Client: The target is ubiquitin-related modifier 1 from Nosema bombycis: MLVKFSGASNEELNRTPLVLPNSFKKIKDLFEFLSKEHPETRESFLEVDGRVKDGTLVIVDDQDWELLGSEEYELKGEDIILISSLHGG

The starting minibinder is: DFFFFSADREEVRRFFRRQIRRFAGTRLGGKISRILEYYIEEVRDADREEARRYVSRAFRTVFRLFRRHGDFEAARELLRAFRDFARR

A model of the two together, with the target as the first chain:
Amino acid sequence: MLVKFSGASNEELNRTPLVLPNSFKKIKDLFEFLSKEHPETRESFLEVDGRVKDGTLVIVDDQDWELLGSEEYELKGEDIILISSLHGG
Amino acid sequence: DFFFFSADREEVRRFFRRQIRRFAGTRLGGKISRILEYYIEEVRDADREEARRYVSRAFRTVFRLFRRHGDFEAARELLRAFRDFARR
């Protein structure tokens, strides 16, 4: 799975997709892993516990995650895009 | 041939900016702008096949949002705009 970021103050994060195994059951499990193992995501996207910061957009392939049930969505090998907000949620 | 590559990617980017302006007054205008700005950046370095894929993904993402929120007029306008762009 690819995880892409947009709007991070860290431009390396914006340019470089993360390539991760498809071993996460729910999208919240992925985000908990990202917050712990990729702490650079915490500035613009994720809380320490993996919750998504207010105003961050989460796109799963070609759908806003809110259409899929948000944190409880069960991943099926999709690519994930996180888009930071300068204005909050 | 430089013109060929530049024109295709830049045409897509201009098209996305036009859609941002077109839907700016809708309730979803802010979210659509952020989604389309993401794809504007992705297209910058895309080849033709990638650019076509990004156009398709951008359309589906925004179209589904309009439908989910009941803005069927905007969904129809979006469909028309993308169809017309794809026929160029």

Consultant: All structures and binding changes here are computed predictions, not measurements.

Client: Is there any binding benefit from I35A with R60F?

Consultant: None; the pair is a large predicted liability, with no reliable pose. In the starting binder, Ile35 packs against the target's Ile59, and Arg60 forms a salt bridge with its Asp62. Alanine offers less hydrophobic surface and phenylalanine has no charge, so either could be responsible.

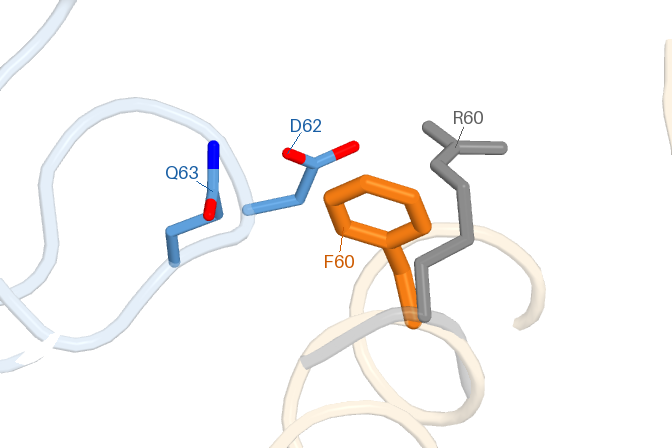
R60F overlaid on the earlier pose near Asp62 and Gln63, with the old side chain gray, the new one orange and target residues blue. Here and below, any dashes link polar atoms that lie close in one sampled model; the description keeps to bonds found in a majority of the models.

Client: Is the R34N, R64M mutant a stronger or weaker binder than the starting design?

Consultant: Much weaker, as modelled, with no dependable placement. Binder Arg34 hydrogen-bonds to the target backbone at Gly55, Ile83 and Ser84, while Arg64 pairs with target Asp62. Asparagine may lack the reach, and methionine cannot form a salt bridge.

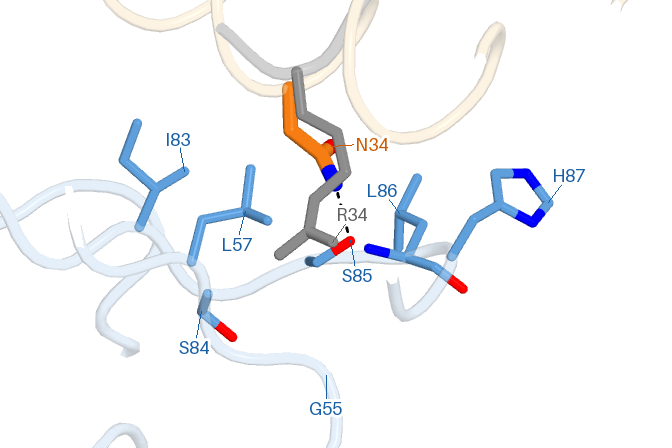
R34N near target Gly55, Leu57, Ile83 and Ser84.

Client: Which binds more tightly, the R34M, R53D mutant or the starting design?

Consultant: The mutant, by prediction, so it becomes the current lead. Binder Met34 gives up arginine's hydrogen bonds and packs against target Leu57, Ile83 and Ser84, plausibly suiting that partly greasy patch. Asp53, like the arginine before it, makes no lasting contact. Elsewhere in the binder, Ile35 reaches target Leu57, and Arg57 gains a salt bridge to Asp62 as Arg64 loses its own. Neither change is isolated.

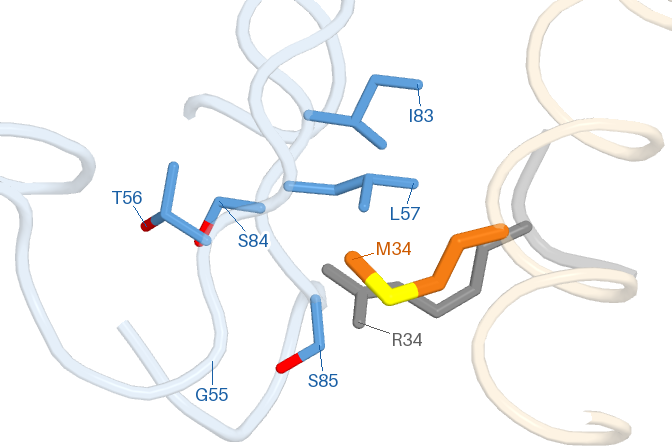
R34M near target Leu57, Ile83 and Ser84.

Client: What do Y38K and R60K do to the interaction?

Consultant: They are predicted to loosen it sharply, leaving the pose uncertain. Binder Tyr38 lies against target Ser6, Ile81 and Ile83, a largely nonpolar surface that probably suits a ring better than a charge. Lys60 keeps arginine's charge, but whether it still pairs with target Asp62 is unknown.

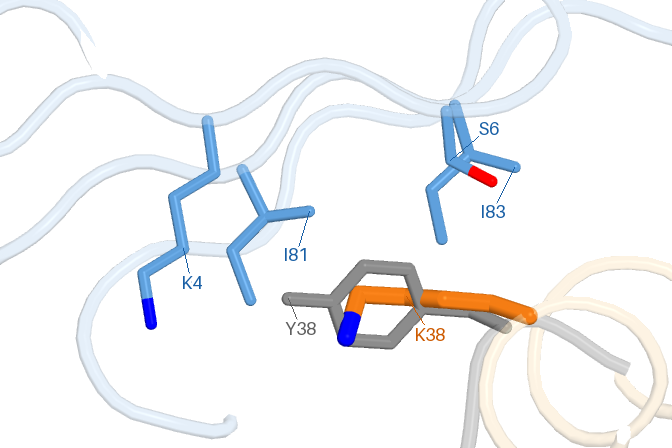
Y38K near target Lys4, Ser6, Ile81 and Ile83.

Client: Would R64Y with L65R tighten or loosen the grip?

Consultant: Loosen it greatly, in the prediction. Binder position 64 trades a hydrogen bond to the target's Asp62 backbone for packing on Gln63. Arg65 keeps leucine's contact with target Asp64 and adds a salt bridge, so a new charge pair evidently doesn't guarantee a gain.

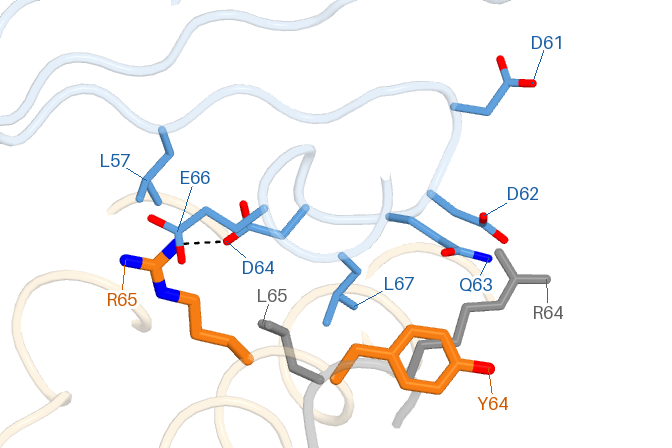
R64Y and L65R near target Asp62, Gln63 and Asp64.

Client: Does binding benefit from G30R and I40R?

Consultant: Yes, there is a predicted benefit, and this becomes the current lead. Where glycine had no regular contact, binder Arg30 hydrogen-bonds to the target's Gly55 backbone. Position 40 stays off the interface. The new bond may help, but so might replacing a helical glycine or changing the binder's surface charge.

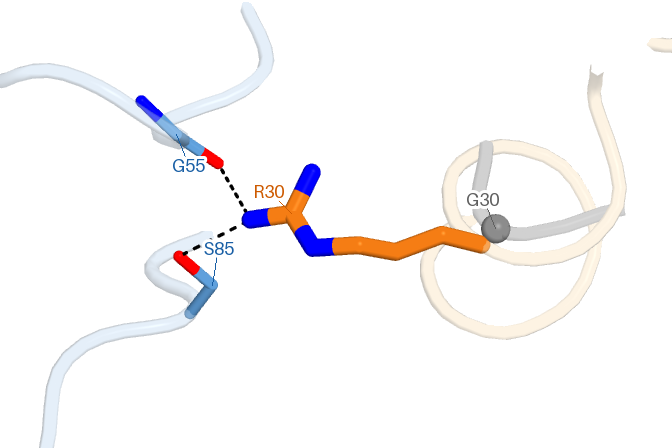
G30R near target Gly55 and Ser85.

Client: Is the R13Q, L65I mutant stronger or weaker than the current lead?

Consultant: Neither; it is expected to bind equivalently, and the lead stays. Binder position 13 has no stable contact either way. Ile65 rests on target Asp64 as leucine does, suggesting that a similarly sized aliphatic side chain will serve.

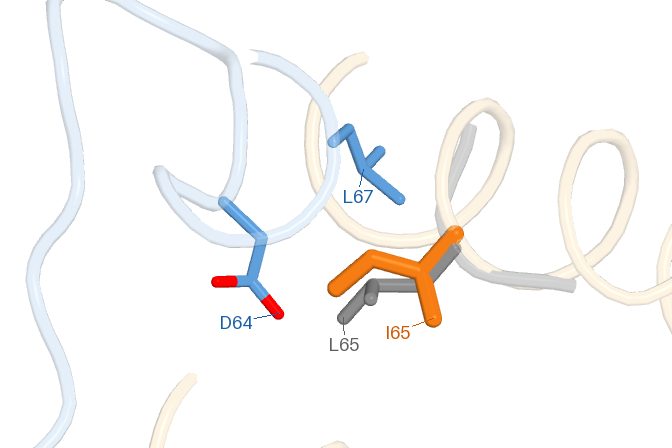
L65I near target Asp64 and Leu67.

Client: Which holds more tightly, the Y38Q, R68V mutant or the current lead?

Consultant: The lead, by a wide computed margin. The contacts hardly explain it: binder Gln38 still meets target Ser6, Ile81 and Ile83, Val68 still meets Leu67, and binder Tyr39 gains a hydrogen bond to Asp62. Perhaps a polar amide covers the isoleucines less well than a ring.

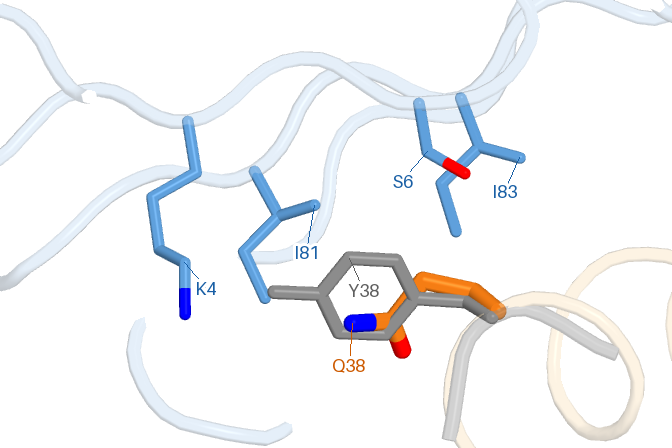
Y38Q near target Ser6, Ile81 and Ile83.

Client: What is the effect of I35F with D45I?

Consultant: The modelled interaction loosens substantially. Binder Phe35 touches target Leu57 and Ile59 as isoleucine does, but binder Thr61 loses Ile59, possibly because the ring crowds it. Position 45 makes no persistent contact before or after, though an indirect effect is possible.

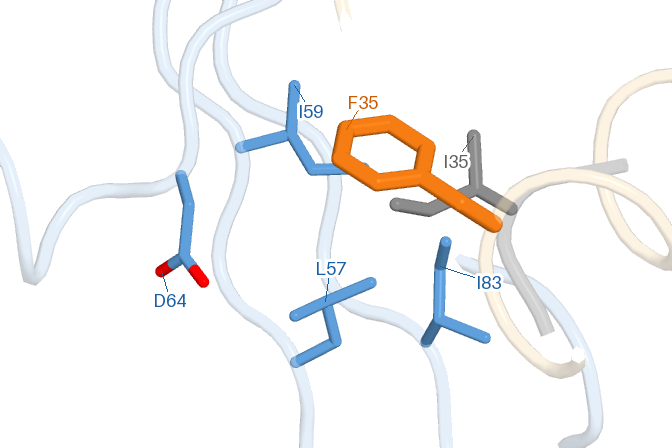
I35F near target Leu57 and Ile59.

Client: Would K31L and R60E tighten or loosen the hold?

Consultant: Loosen it severely, by prediction, with no trustworthy pose. Binder Lys31 lays its chain against target Leu57 and pairs its charge with Asp64 and Glu66; leucine could only do the former. Glu60 would presumably repel target Asp62, which arginine attracts.

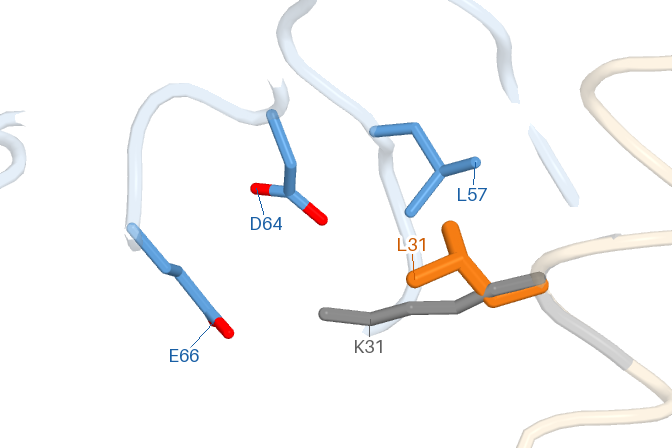
K31L overlaid on the earlier pose near target Leu57, Asp64 and Glu66.

Client: Is anything gained from R64K with L65F?

Consultant: No, they are a major predicted liability. Binder Lys64 keeps the contact with target Gln63 but loses arginine's hydrogen bond to the Asp62 backbone. Phe65 only grazes target Asp64, and binder Ile35 loses Ile59. Retaining the charge at 64 isn't enough in this pairing.

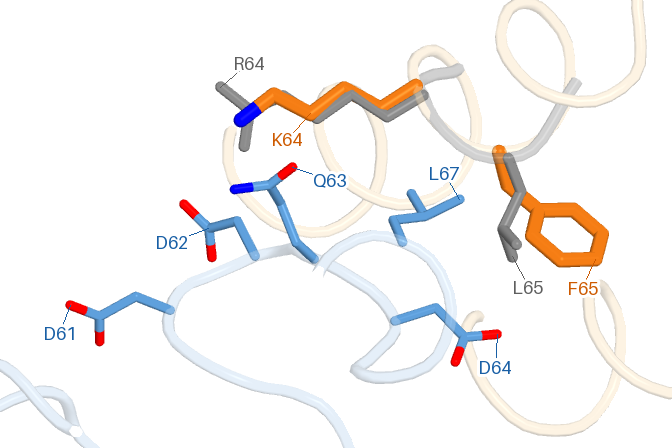
R64K and L65F near target Asp62, Gln63 and Asp64.

Client: Is the K31I, R57V mutant a stronger binder or a weaker one?

Consultant: Far weaker than the current lead, as computed, and its placement is unclear. The binder gives up the charges that pair Lys31 with target Asp64 and Glu66, and Arg57 with Asp62. Branched hydrophobic residues probably suit that acidic stretch poorly.

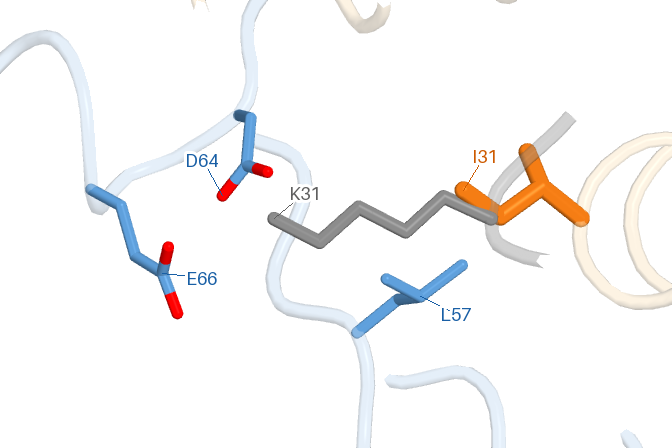
K31I near target Leu57, Asp64 and Glu66.

Client: Between the E37N, R68G mutant and the current lead, which binds more tightly?

Consultant: The mutant is predicted to, and takes over as lead. Binder position 37 has no regular contact either way, and Gly68 merely brushes target Leu67, where arginine packs. Binder Arg64 gains a hydrogen bond to the target's Asp61 backbone, while Thr61 loses one to the Asp62 backbone. These contacts don't clearly explain the gain, but packing on Leu67 looks dispensable.

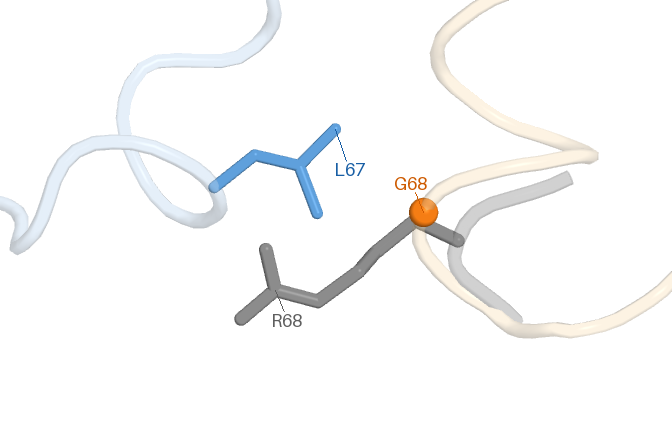
R68G near target Leu67.

Client: How do M34G and R60H affect the interaction?

Consultant: They loosen it in the prediction. Without methionine's side chain, binder position 34 only skims target Leu57 and Ile83. His60, shorter and mostly neutral, loses the salt bridge to Asp62. Binder Ile35 also loses target Leu57, and Arg64 its bond to Asp61, so both the hydrophobic and polar contacts thin out.

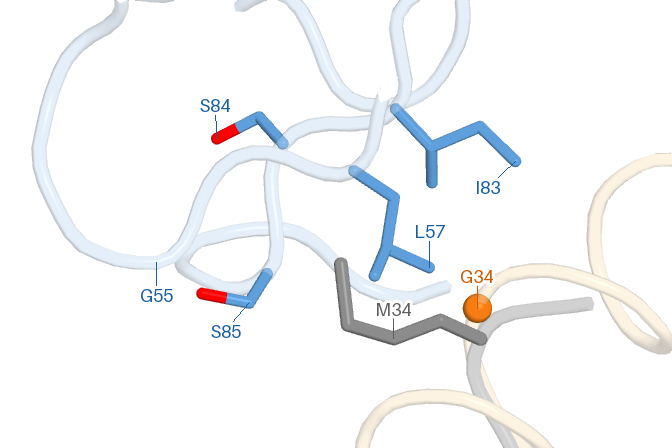
M34G near target Leu57, Ile83 and Ser85.

Client: Would R60Y with T61V make the grip tighter or looser?

Consultant: Much looser, as modelled. Binder Tyr60 scarcely reaches target Asp62 and forms no salt bridge, while Val61 keeps threonine's packing on Ile59 and Asp62. Binder Ile35, Arg57 and Arg64 also shed contacts. The missing charge is a plausible cause, though valine may contribute.

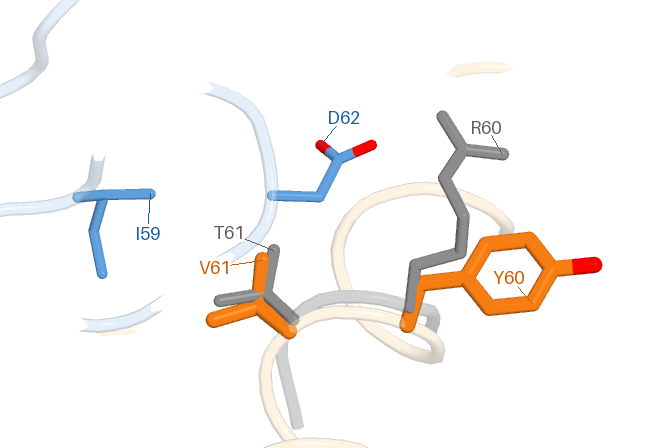
T61V and R60Y near target Ile59 and Asp62.

Client: Any binding benefit from R30L and A74L?

Consultant: No predicted benefit and no harm, so the current lead stays. Its Arg30, now hydrogen-bonded to target Ser85, gives way to a leucine with no lasting contact. Binder position 74 remains off the interface. That hydrogen bond therefore seems optional.

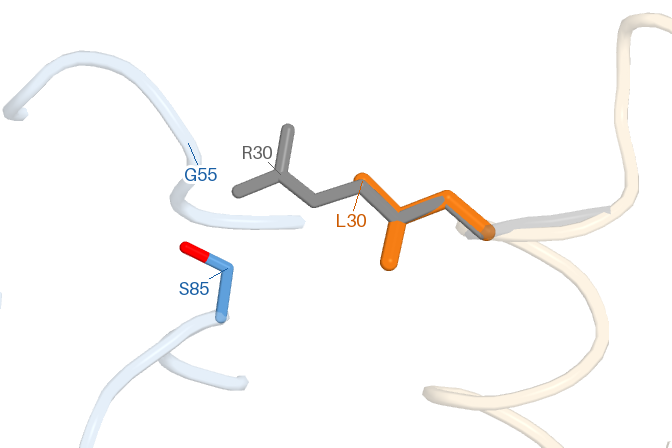
R30L near target Gly55 and Ser85.

Client: Is the I35R, R60V mutant stronger or weaker than the current lead?

Consultant: It is expected to be much weaker, with no convincing pose. Binder Arg35 would bring a charge to target Leu57 and Ile59, where isoleucine packs, and Val60 removes the charge facing Asp62. Both look like chemical mismatches.

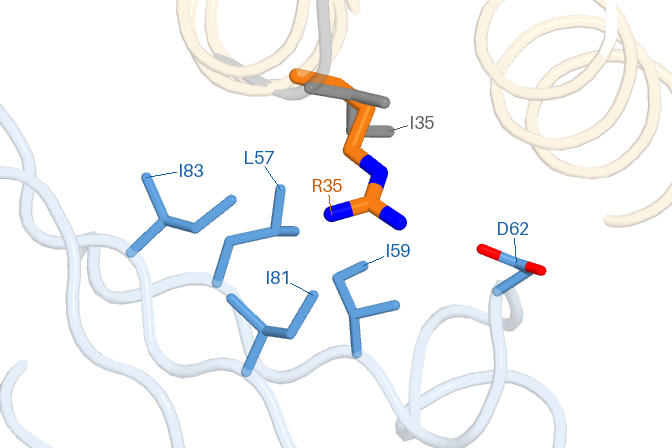
I35R near target Leu57 and Ile59.

Client: Which binds more tightly, the Y39R, R57L mutant or the current lead?

Consultant: The lead, by a large predicted margin. Binder position 39 is marginal with either residue, while Leu57 loses arginine's hold on target Asp62. Binder Arg64 picks up a salt bridge there but drops its backbone bonds to Asp61 and Asp62, apparently a poor exchange.

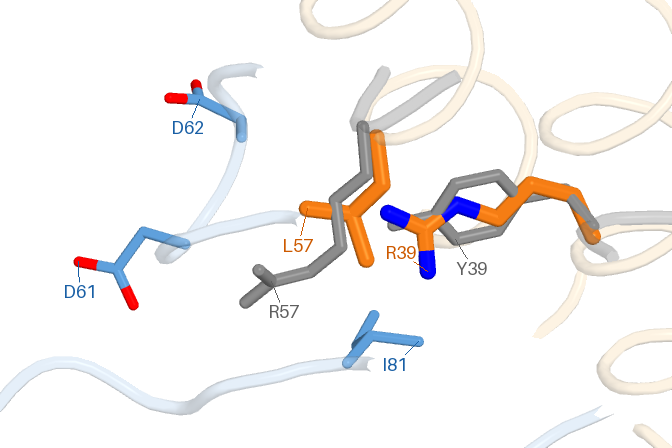
Y39R and R57L near target Asp61, Asp62 and Ile81.

Client: What do R57Y and L65F do to the interaction?

Consultant: They loosen it markedly, by prediction. Binder Tyr57 loses target Asp62, and Arg64 again swaps its backbone bonds for a salt bridge. Phe65 spreads beyond target Asp64 to Leu57, Ile59 and Gln63, and binder His69 gains a hydrogen bond to Asp64, but these additions don't appear to compensate.

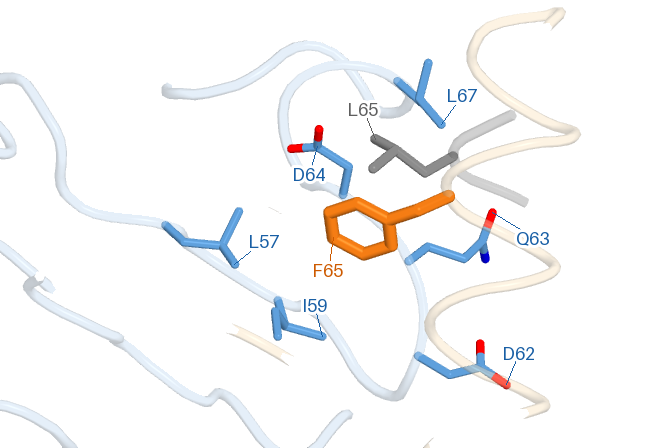
L65F near target Leu57, Ile59, Gln63 and Asp64.

Client: Which design comes out best overall?

Consultant: The one carrying G30R, R34M, E37N, I40R, R53D and R68G. It is predicted to bind far better than the start, with a confidently modelled interface. Its sequence is: DFFFFSADREEVRRFFRRQIRRFAGTRLGRKISMILNYYREEVRDADREEARDYVSRAFRTVFRLFRGHGDFEAARELLRAFRDFARR

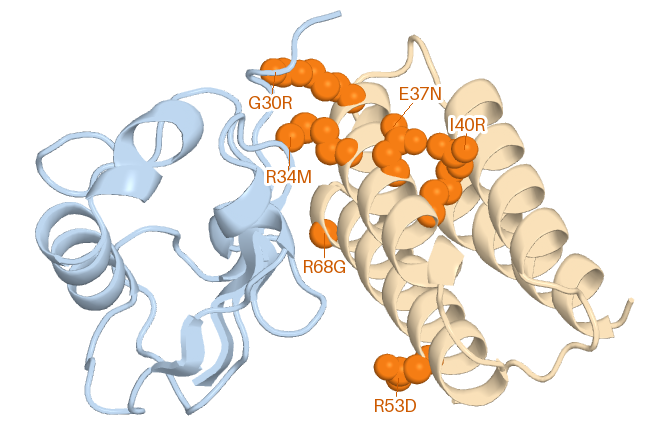
The final complex, with the target pale blue, the binder pale orange and side chains that differ from the start as orange spheres.

Client: What does this target want from a binder?

Consultant: The predictions favor hydrophobic packing beside positive charge, though changes come in pairs, so individual roles are inferred. On the binder's second helix, Met34, Ile35 and Tyr38 cover the strand surface formed by target Leu57, Ile59, Ile81 and Ile83. That suggests a long nonpolar side chain at 34, a branched aliphatic one at 35 and an aromatic ring at 38.

For the target's acidic stretch, the predictions favor binder Lys31 against Asp64 and Glu66, Arg57 and Arg60 against Asp62, and Arg64 bonding to the Asp61 and Asp62 backbone. Binder Thr61 and a leucine or isoleucine at 65 complete the packing, while 30 and 68 look less demanding.

They disfavor removing those positive charges, or even replacing Arg60 or Arg64 with lysine. Also avoid putting charge on the hydrophobic patch, shrinking positions 34 or 35, and placing phenylalanine at 35 or 65.